User: The target is an HPt domain-containing protein from Nonlabens.

Target sequence: MKKMTYDLSQIKNISDNDPDFIKMMVDTFVKEMPVDLERLAAAVVEEDRVNVHRFAHKMKPSLELFGLKSHEHAHNLEIWGKEDIQKDINEDFMILHQELENTLIELKRDF

Starting nanobody, numbered sequentially: DVQLVESGGGLVQPGGSLRLSCAASESISSVDLLAWYRQGPGEQRELVAVITESGNTLYADSVKGRFTISRDNAKNMVYLLMSNLRPEDTAVYYCNRFLSEPWGQGTQVTVSS

Computed backbone of the complex, before any changes:
Amino acid sequence: MKKMTYDLSQIKNISDNDPDFIKMMVDTFVKEMPVDLERLAAAVVEEDRVNVHRFAHKMKPSLELFGLKSHEHAHNLEIWGKEDIQKDINEDFMILHQELENTLIELKRDF
Amino acid sequence: DVQLVESGGGLVQPGGSLRLSCAASESISSVDLLAWYRQGPGEQRELVAVITESGNTLYADSVKGRFTISRDNAKNMVYLLMSNLRPEDTAVYYCNRFLSEPWGQGTQVTVSS
Repeated sequence: MKKMTYDLSQIKNISDNDPDFIKMMVDTFVKEMPVDLERLAAAVVEEDRVNVHRFAHKMKPSLELFGLKSHEHAHNLEIWGKEDIQKDINEDFMILHQELENTLIELKRDF
Repeated sequence: DVQLVESGGGLVQPGGSLRLSCAASESISSVDLLAWYRQGPGEQRELVAVITESGNTLYADSVKGRFTISRDNAKNMVYLLMSNLRPEDTAVYYCNRFLSEPWGQGTQVTVSS
């Protein structure tokens, strides 16, 4: 029985398990991450290194805080955008997108 | 609120081709990211292809080289040309603005001998 892409252990610790605080953080994540993901997607498709770096960097702390394994893929995108690395980043983006889409669905279901 | 309606699905043999269409209820010329997604039986919905307002595209590795997304802003249409279809392409296909809700009913593509 497969369940969740997220892990709220860090948020529970910060909030002392306050359900209203946890709900607020989830609501903020659900509201803001799709916007950031859309901006990142546009930058990836256009191969815009400056904006790939900017938006991957912006998103990474939230991905880590919610325990998403794909924060490593956000890091790879961030480094590609910052440095002149020659590689195909589409796979990193697609993995990040899939996990984040799944996380958004799960959070809306669970909260 | 832009409504998007998918069509063009059907039953096709492996190696075959289909062209999916997506009709928008309003102008899409100011919509940057339009996408096709798919959901196979018992699977999670996955991104298949994205097209920007400028016409640049990105594809999932599983369909790269076989699928082509396009948009016709004048006709308010998005298309997905699928070629060399495989059984694993069997899914309900959805057209939407990137990460938007609600989802339409989709159009079923079945690849089977």

All structures and binding outcomes here come from computation, not measurement.

What do L58P in CDR2 and F98M in CDR3 do to the nanobody?

Advisor: Predicted affinity is much lower, so the start remains the reference. Leu58 originally rests on target Val45, Asn90, Phe93 and Met94, and Phe98 on target Leu37, Glu38, Ala41 and His97. The variant cannot be placed reliably. Proline may distort the strand, but neither mutation is isolated.

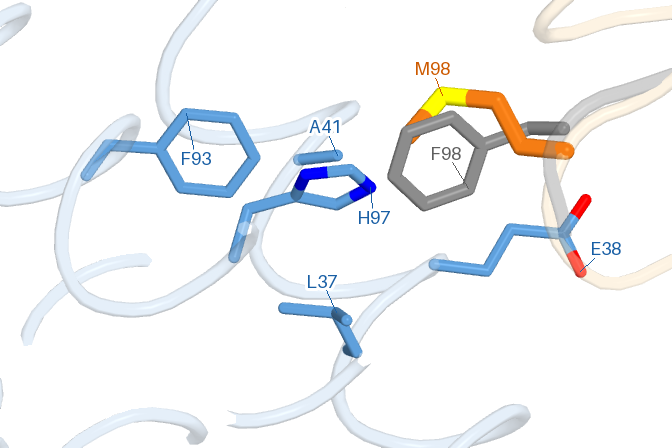
F98M overlaid on the starting pose by target Leu37, Ala41 and His97, with the old side chain gray, the new orange and the target blue. Here and below, any dashes link polar atoms that lie close in one sampled model; the text counts only contacts that most of the models share.

User: What about S54R in CDR2?

Advisor: This design has much higher predicted affinity and becomes the reference. Serine's hydrogen bond to target Glu46 gives way to arginine lying against that residue. A long, positive side chain probably suits this acidic spot.

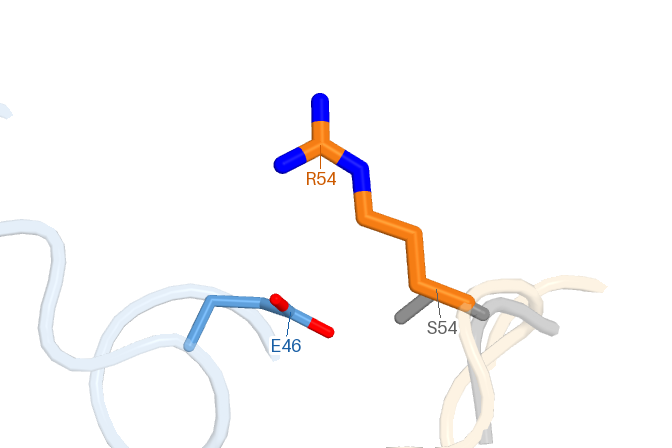
S54R beside target Glu46.

User: And L33A in CDR1 with E101S in CDR3?

Advisor: Predicted affinity is about the same, and the reference stays. Leu33 covers target Glu38, Ala41 and Ala42. Alanine keeps only Ala42, while binder Asp32 gains a backbone hydrogen bond to Glu38. Ser101 loses the salt bridge to target Lys108, so a gain and a loss may cancel.

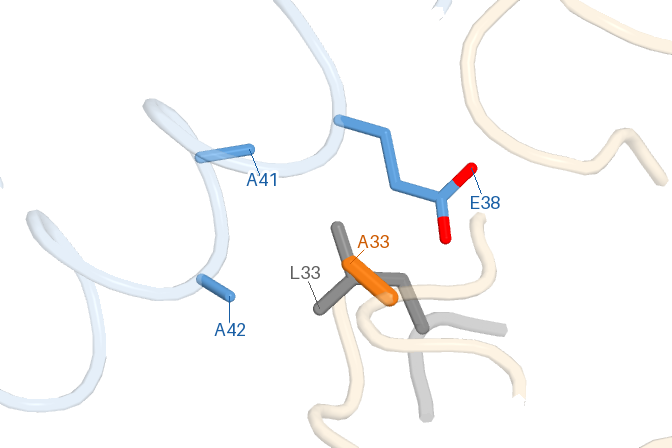
L33A with target Glu38, Ala41 and Ala42.

User: How does D32K in CDR1 fare with T52A in CDR2?

Advisor: The pair gives much lower predicted affinity. Asp32 only grazes target Ala42, and lysine finds no lasting partner. Thr52 sits against target Val45 and hydrogen-bonds to Glu46, whereas alanine hardly reaches either. Binder Arg54 and Asn56 also lose Glu46, suggesting that the hydroxyl helps organize the loop.

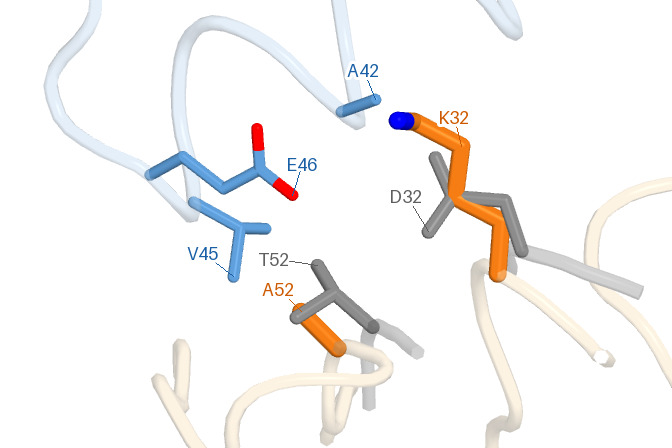
T52A and D32K with target Ala42, Val45 and Glu46.

User: What happens with L58K alone?

Advisor: Predicted affinity is much lower. Lysine keeps target Val45 and forms a salt bridge with Glu47, but leaves Asn90 and Met94, and the nanobody shifts. The charge pair apparently cannot replace leucine's nonpolar packing.

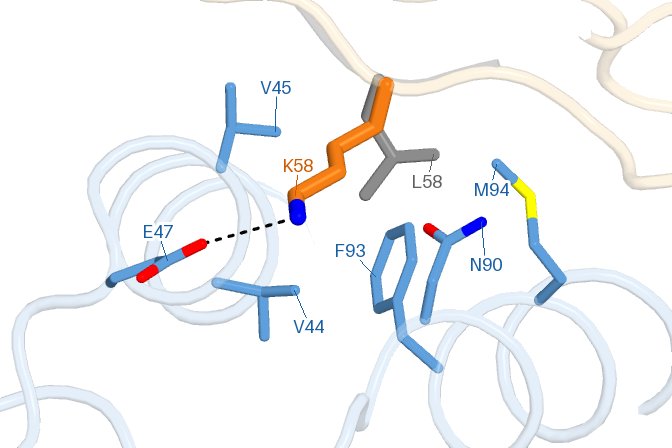
L58K among target Val45, Glu47, Asn90 and Met94.

User: And E101Q?

Advisor: It comes out lower in predicted affinity. Glutamine is similar in size but neutral, and the salt bridge to target Lys108 fades to a faint contact. The negative charge seems useful here.

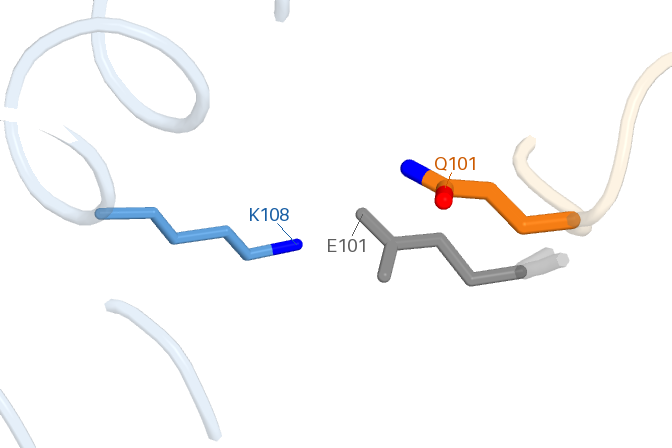
E101Q near target Lys108.

User: What about N56K in CDR2 with F98Y?

Advisor: Predicted affinity is higher, making this the reference. Lys56 trades asparagine's hydrogen bond to target Glu46 for packing along Val45 and Glu46. Tyr98 keeps phenylalanine's contacts, reaches target Phe93 and hydrogen-bonds to His97. Either the added charge or the hydroxyl could be responsible.

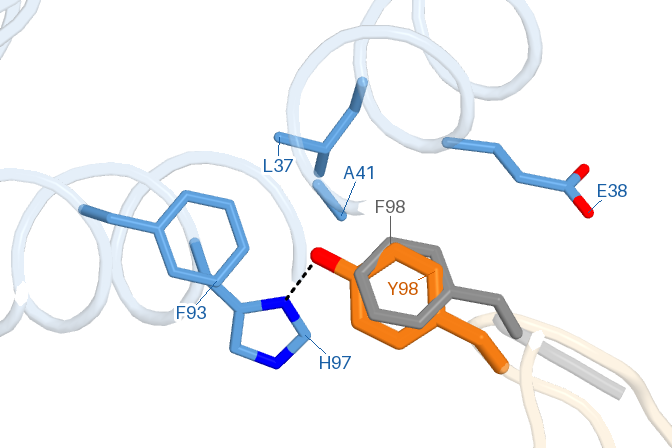
F98Y among target Leu37, Glu38, Ala41, Phe93 and His97.

User: What does T52S do?

Advisor: It leaves predicted affinity essentially unchanged and is not kept. Serine loses threonine's packing on target Val45 and Glu46 but preserves the hydrogen bond to Glu46. The hydroxyl appears to matter more than the methyl.

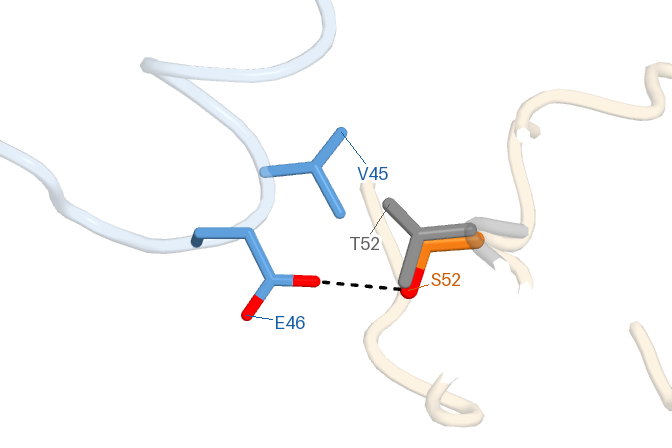
T52S beside target Val45 and Glu46.

User: And T52V with Y98R?

Advisor: Predicted affinity is much lower, and no dependable binding position emerges. Valine removes the hydroxyl that bonds to target Glu46, while arginine puts a charge where tyrosine meets nonpolar target Leu37, Ala41 and Phe93. Either could be costly.

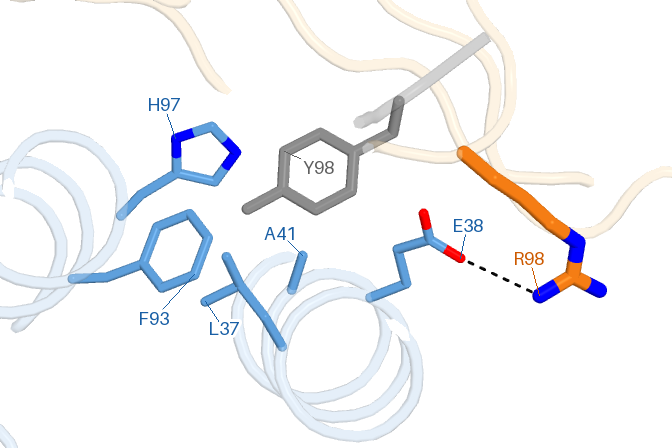
Y98R with target Leu37, Glu38, Ala41, Phe93 and His97.

User: How about L58Q with L99V in CDR3?

Advisor: Here the prediction is for much lower affinity. Polar Gln58 retains target Val45 and Asn90 but gives up Phe93 and Met94. The shorter Val99 holds target Pro34 and Leu37 but misses His97. Both thin the hydrophobic contact, which may explain the result.

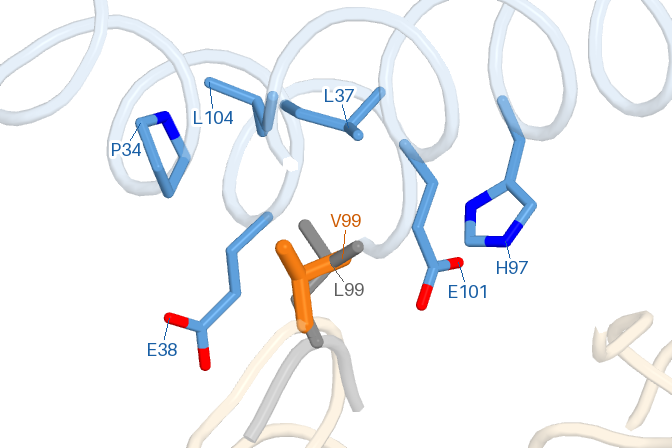
L99V near target Pro34, Leu37 and His97.

User: What if L33A is paired with Y98M?

Advisor: Predicted affinity is higher, and this design becomes the reference. Ala33 again keeps only target Ala42, and binder Asp32 makes its backbone hydrogen bond to Glu38 despite their like charges. Met98 retains target Leu37, Glu38 and Ala41 but loses Phe93 and His97. Slimmer side chains may let CDR1 settle closer, though the credit cannot be divided. Methionine's fit here also points to proline as the likelier problem in the first design.

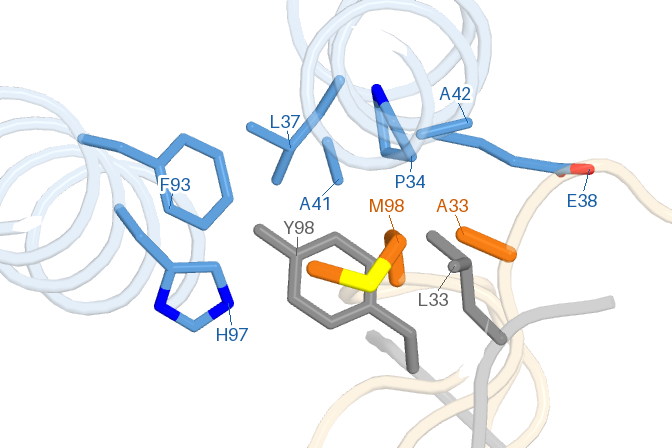
Y98M and L33A with target Leu37, Glu38, Ala41, Ala42, Phe93 and His97.

User: What about V31A and A33T, both in CDR1?

Advisor: There is little change in predicted affinity, so the reference stands. Val31 only brushes target Glu38, and alanine makes no stable contact. Thr33 gives up target Ala42 and gains a backbone hydrogen bond to Glu38 as binder Asp32 loses its own, plausibly an even exchange.

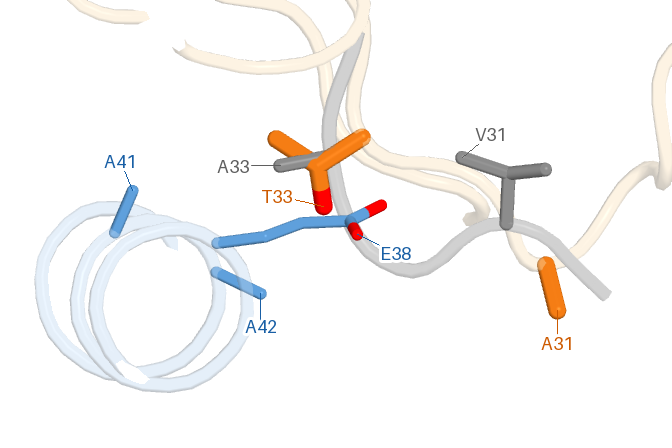
A33T and V31A near target Glu38, Ala41 and Ala42.

User: And A33I with L58R?

Advisor: Together they give lower predicted affinity. Ile33 extends from target Ala42 to Glu38 and Ala41, but binder Asp32 loses its bond to Glu38. Arg58 keeps target Val45 and leaves Asn90 for a salt bridge with Glu47, much as lysine does. Either bulk at 33 or charge at 58 may be the cost.

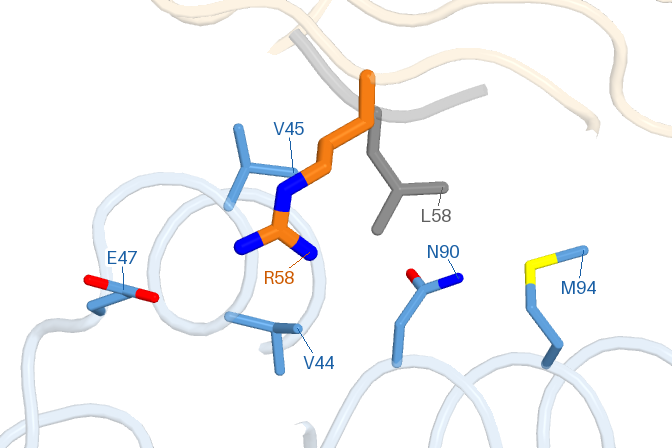
L58R among target Val45, Glu47, Asn90 and Met94.

User: How do T52L and R54K fare?

Advisor: Predicted affinity ends up much lower. Leu52 still covers target Ala42, Val45 and Glu46 but cannot supply threonine's hydrogen bond. Lys54 remains positive yet scarcely meets Glu46, where arginine packs. Both loosen the modelled hold on that glutamate.

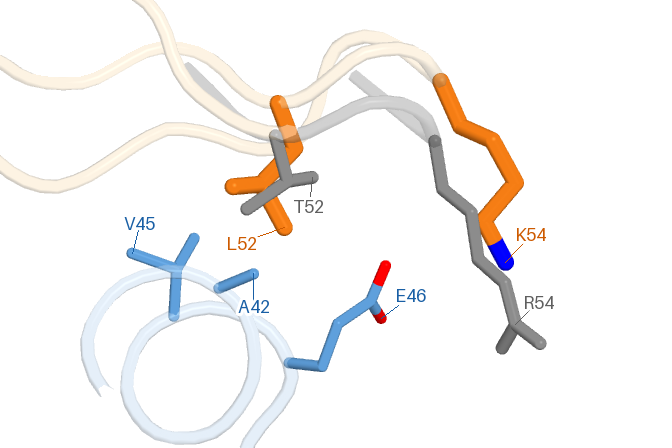
T52L and R54K with target Ala42, Val45 and Glu46.

User: What about D32M with V50F in CDR2?

Advisor: This design is lower in predicted affinity. Met32 keeps the backbone bond to target Glu38, removes the like-charge pairing and adds Ala42. Phe50 spreads from target Val45 to Ala41 and Phe93. Binder Ala33 and Thr52 each lose some packing, but the contacts offer no clear explanation.

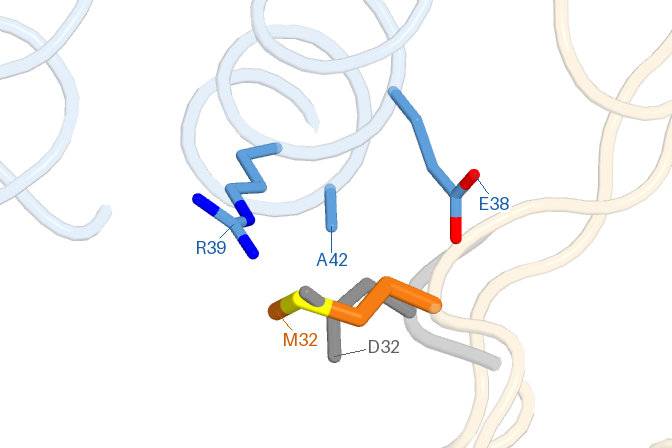
D32M near target Glu38, Arg39 and Ala42.

User: And A33R with R97N in CDR3?

Advisor: Much lower affinity is predicted. Arg33 leaves target Ala42 and forms a salt bridge with Glu38, while Asn97 loses the one Arg97 makes there. Binder Asp32 also comes away from Glu38. Relocating the positive charge apparently does not preserve the fit.

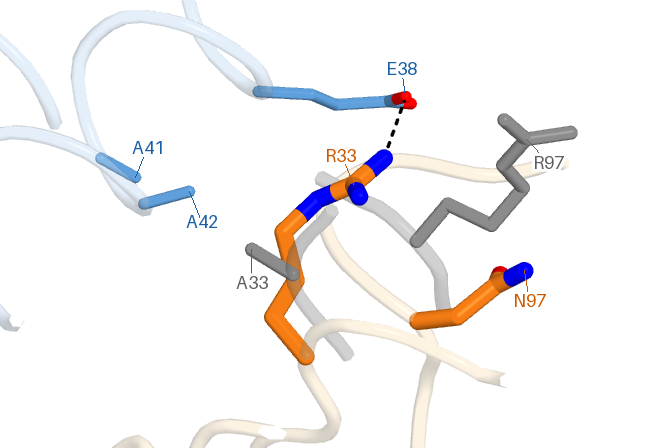
A33R and R97N with target Glu38, Ala41 and Ala42.

User: What does L99F do?

Advisor: Predicted affinity is much lower. Leucine nestles among target Leu37, His97, Leu100, Glu101 and Leu104. Phenylalanine keeps most of these but swaps Leu100 for Pro34, and the binder's Glu101 stops packing against target Lys108. The ring may be too bulky to sit as deeply.

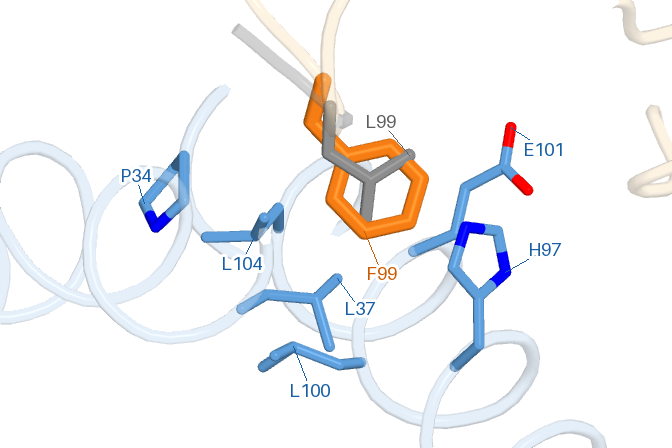
L99F among target Pro34, Leu37, His97, Leu100, Glu101 and Leu104.

User: Which design is best overall, and what does this target want?

Advisor: The best carries L33A, S54R, N56K and F98M, and its predicted affinity is much higher than the start's, with a confidently modelled interface.

Final sequence: DVQLVESGGGLVQPGGSLRLSCAASESISSVDALAWYRQGPGEQRELVAVITERGKTLYADSVKGRFTISRDNAKNMVYLLMSNLRPEDTAVYYCNRMLSEPWGQGTQVTVSS

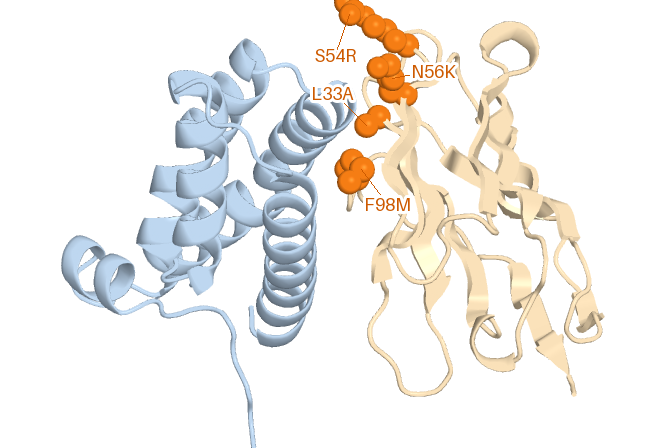
The final complex, with the target pale blue, the binder pale orange and the changed side chains as orange spheres.

Around target Glu46, the predictions favor arginine at binder position 54 and a small hydroxyl side chain at 52, with Lys56 alongside. They favor leucine at 58, against target Val45 and Asn90, and at 99, against target Leu37, Leu100 and Leu104. Position 98 accepts methionine or an aromatic ring over target Leu37 and Ala41, while a small residue at 33 goes with CDR1 bonding to target Glu38.

The best design also keeps salt bridges from binder Arg97, Glu101 and Arg45 to target Glu38, Lys108 and Glu101, respectively. Its framework Tyr37 and Leu47 meet target His97, though they and Arg45 are never varied.

The predictions argue against lysine at 58, phenylalanine at 99 and glutamine at 101. From paired mutations only, they also discourage proline or other polar residues at 58, removing the hydroxyl at 52, and arginine at 33 or 98.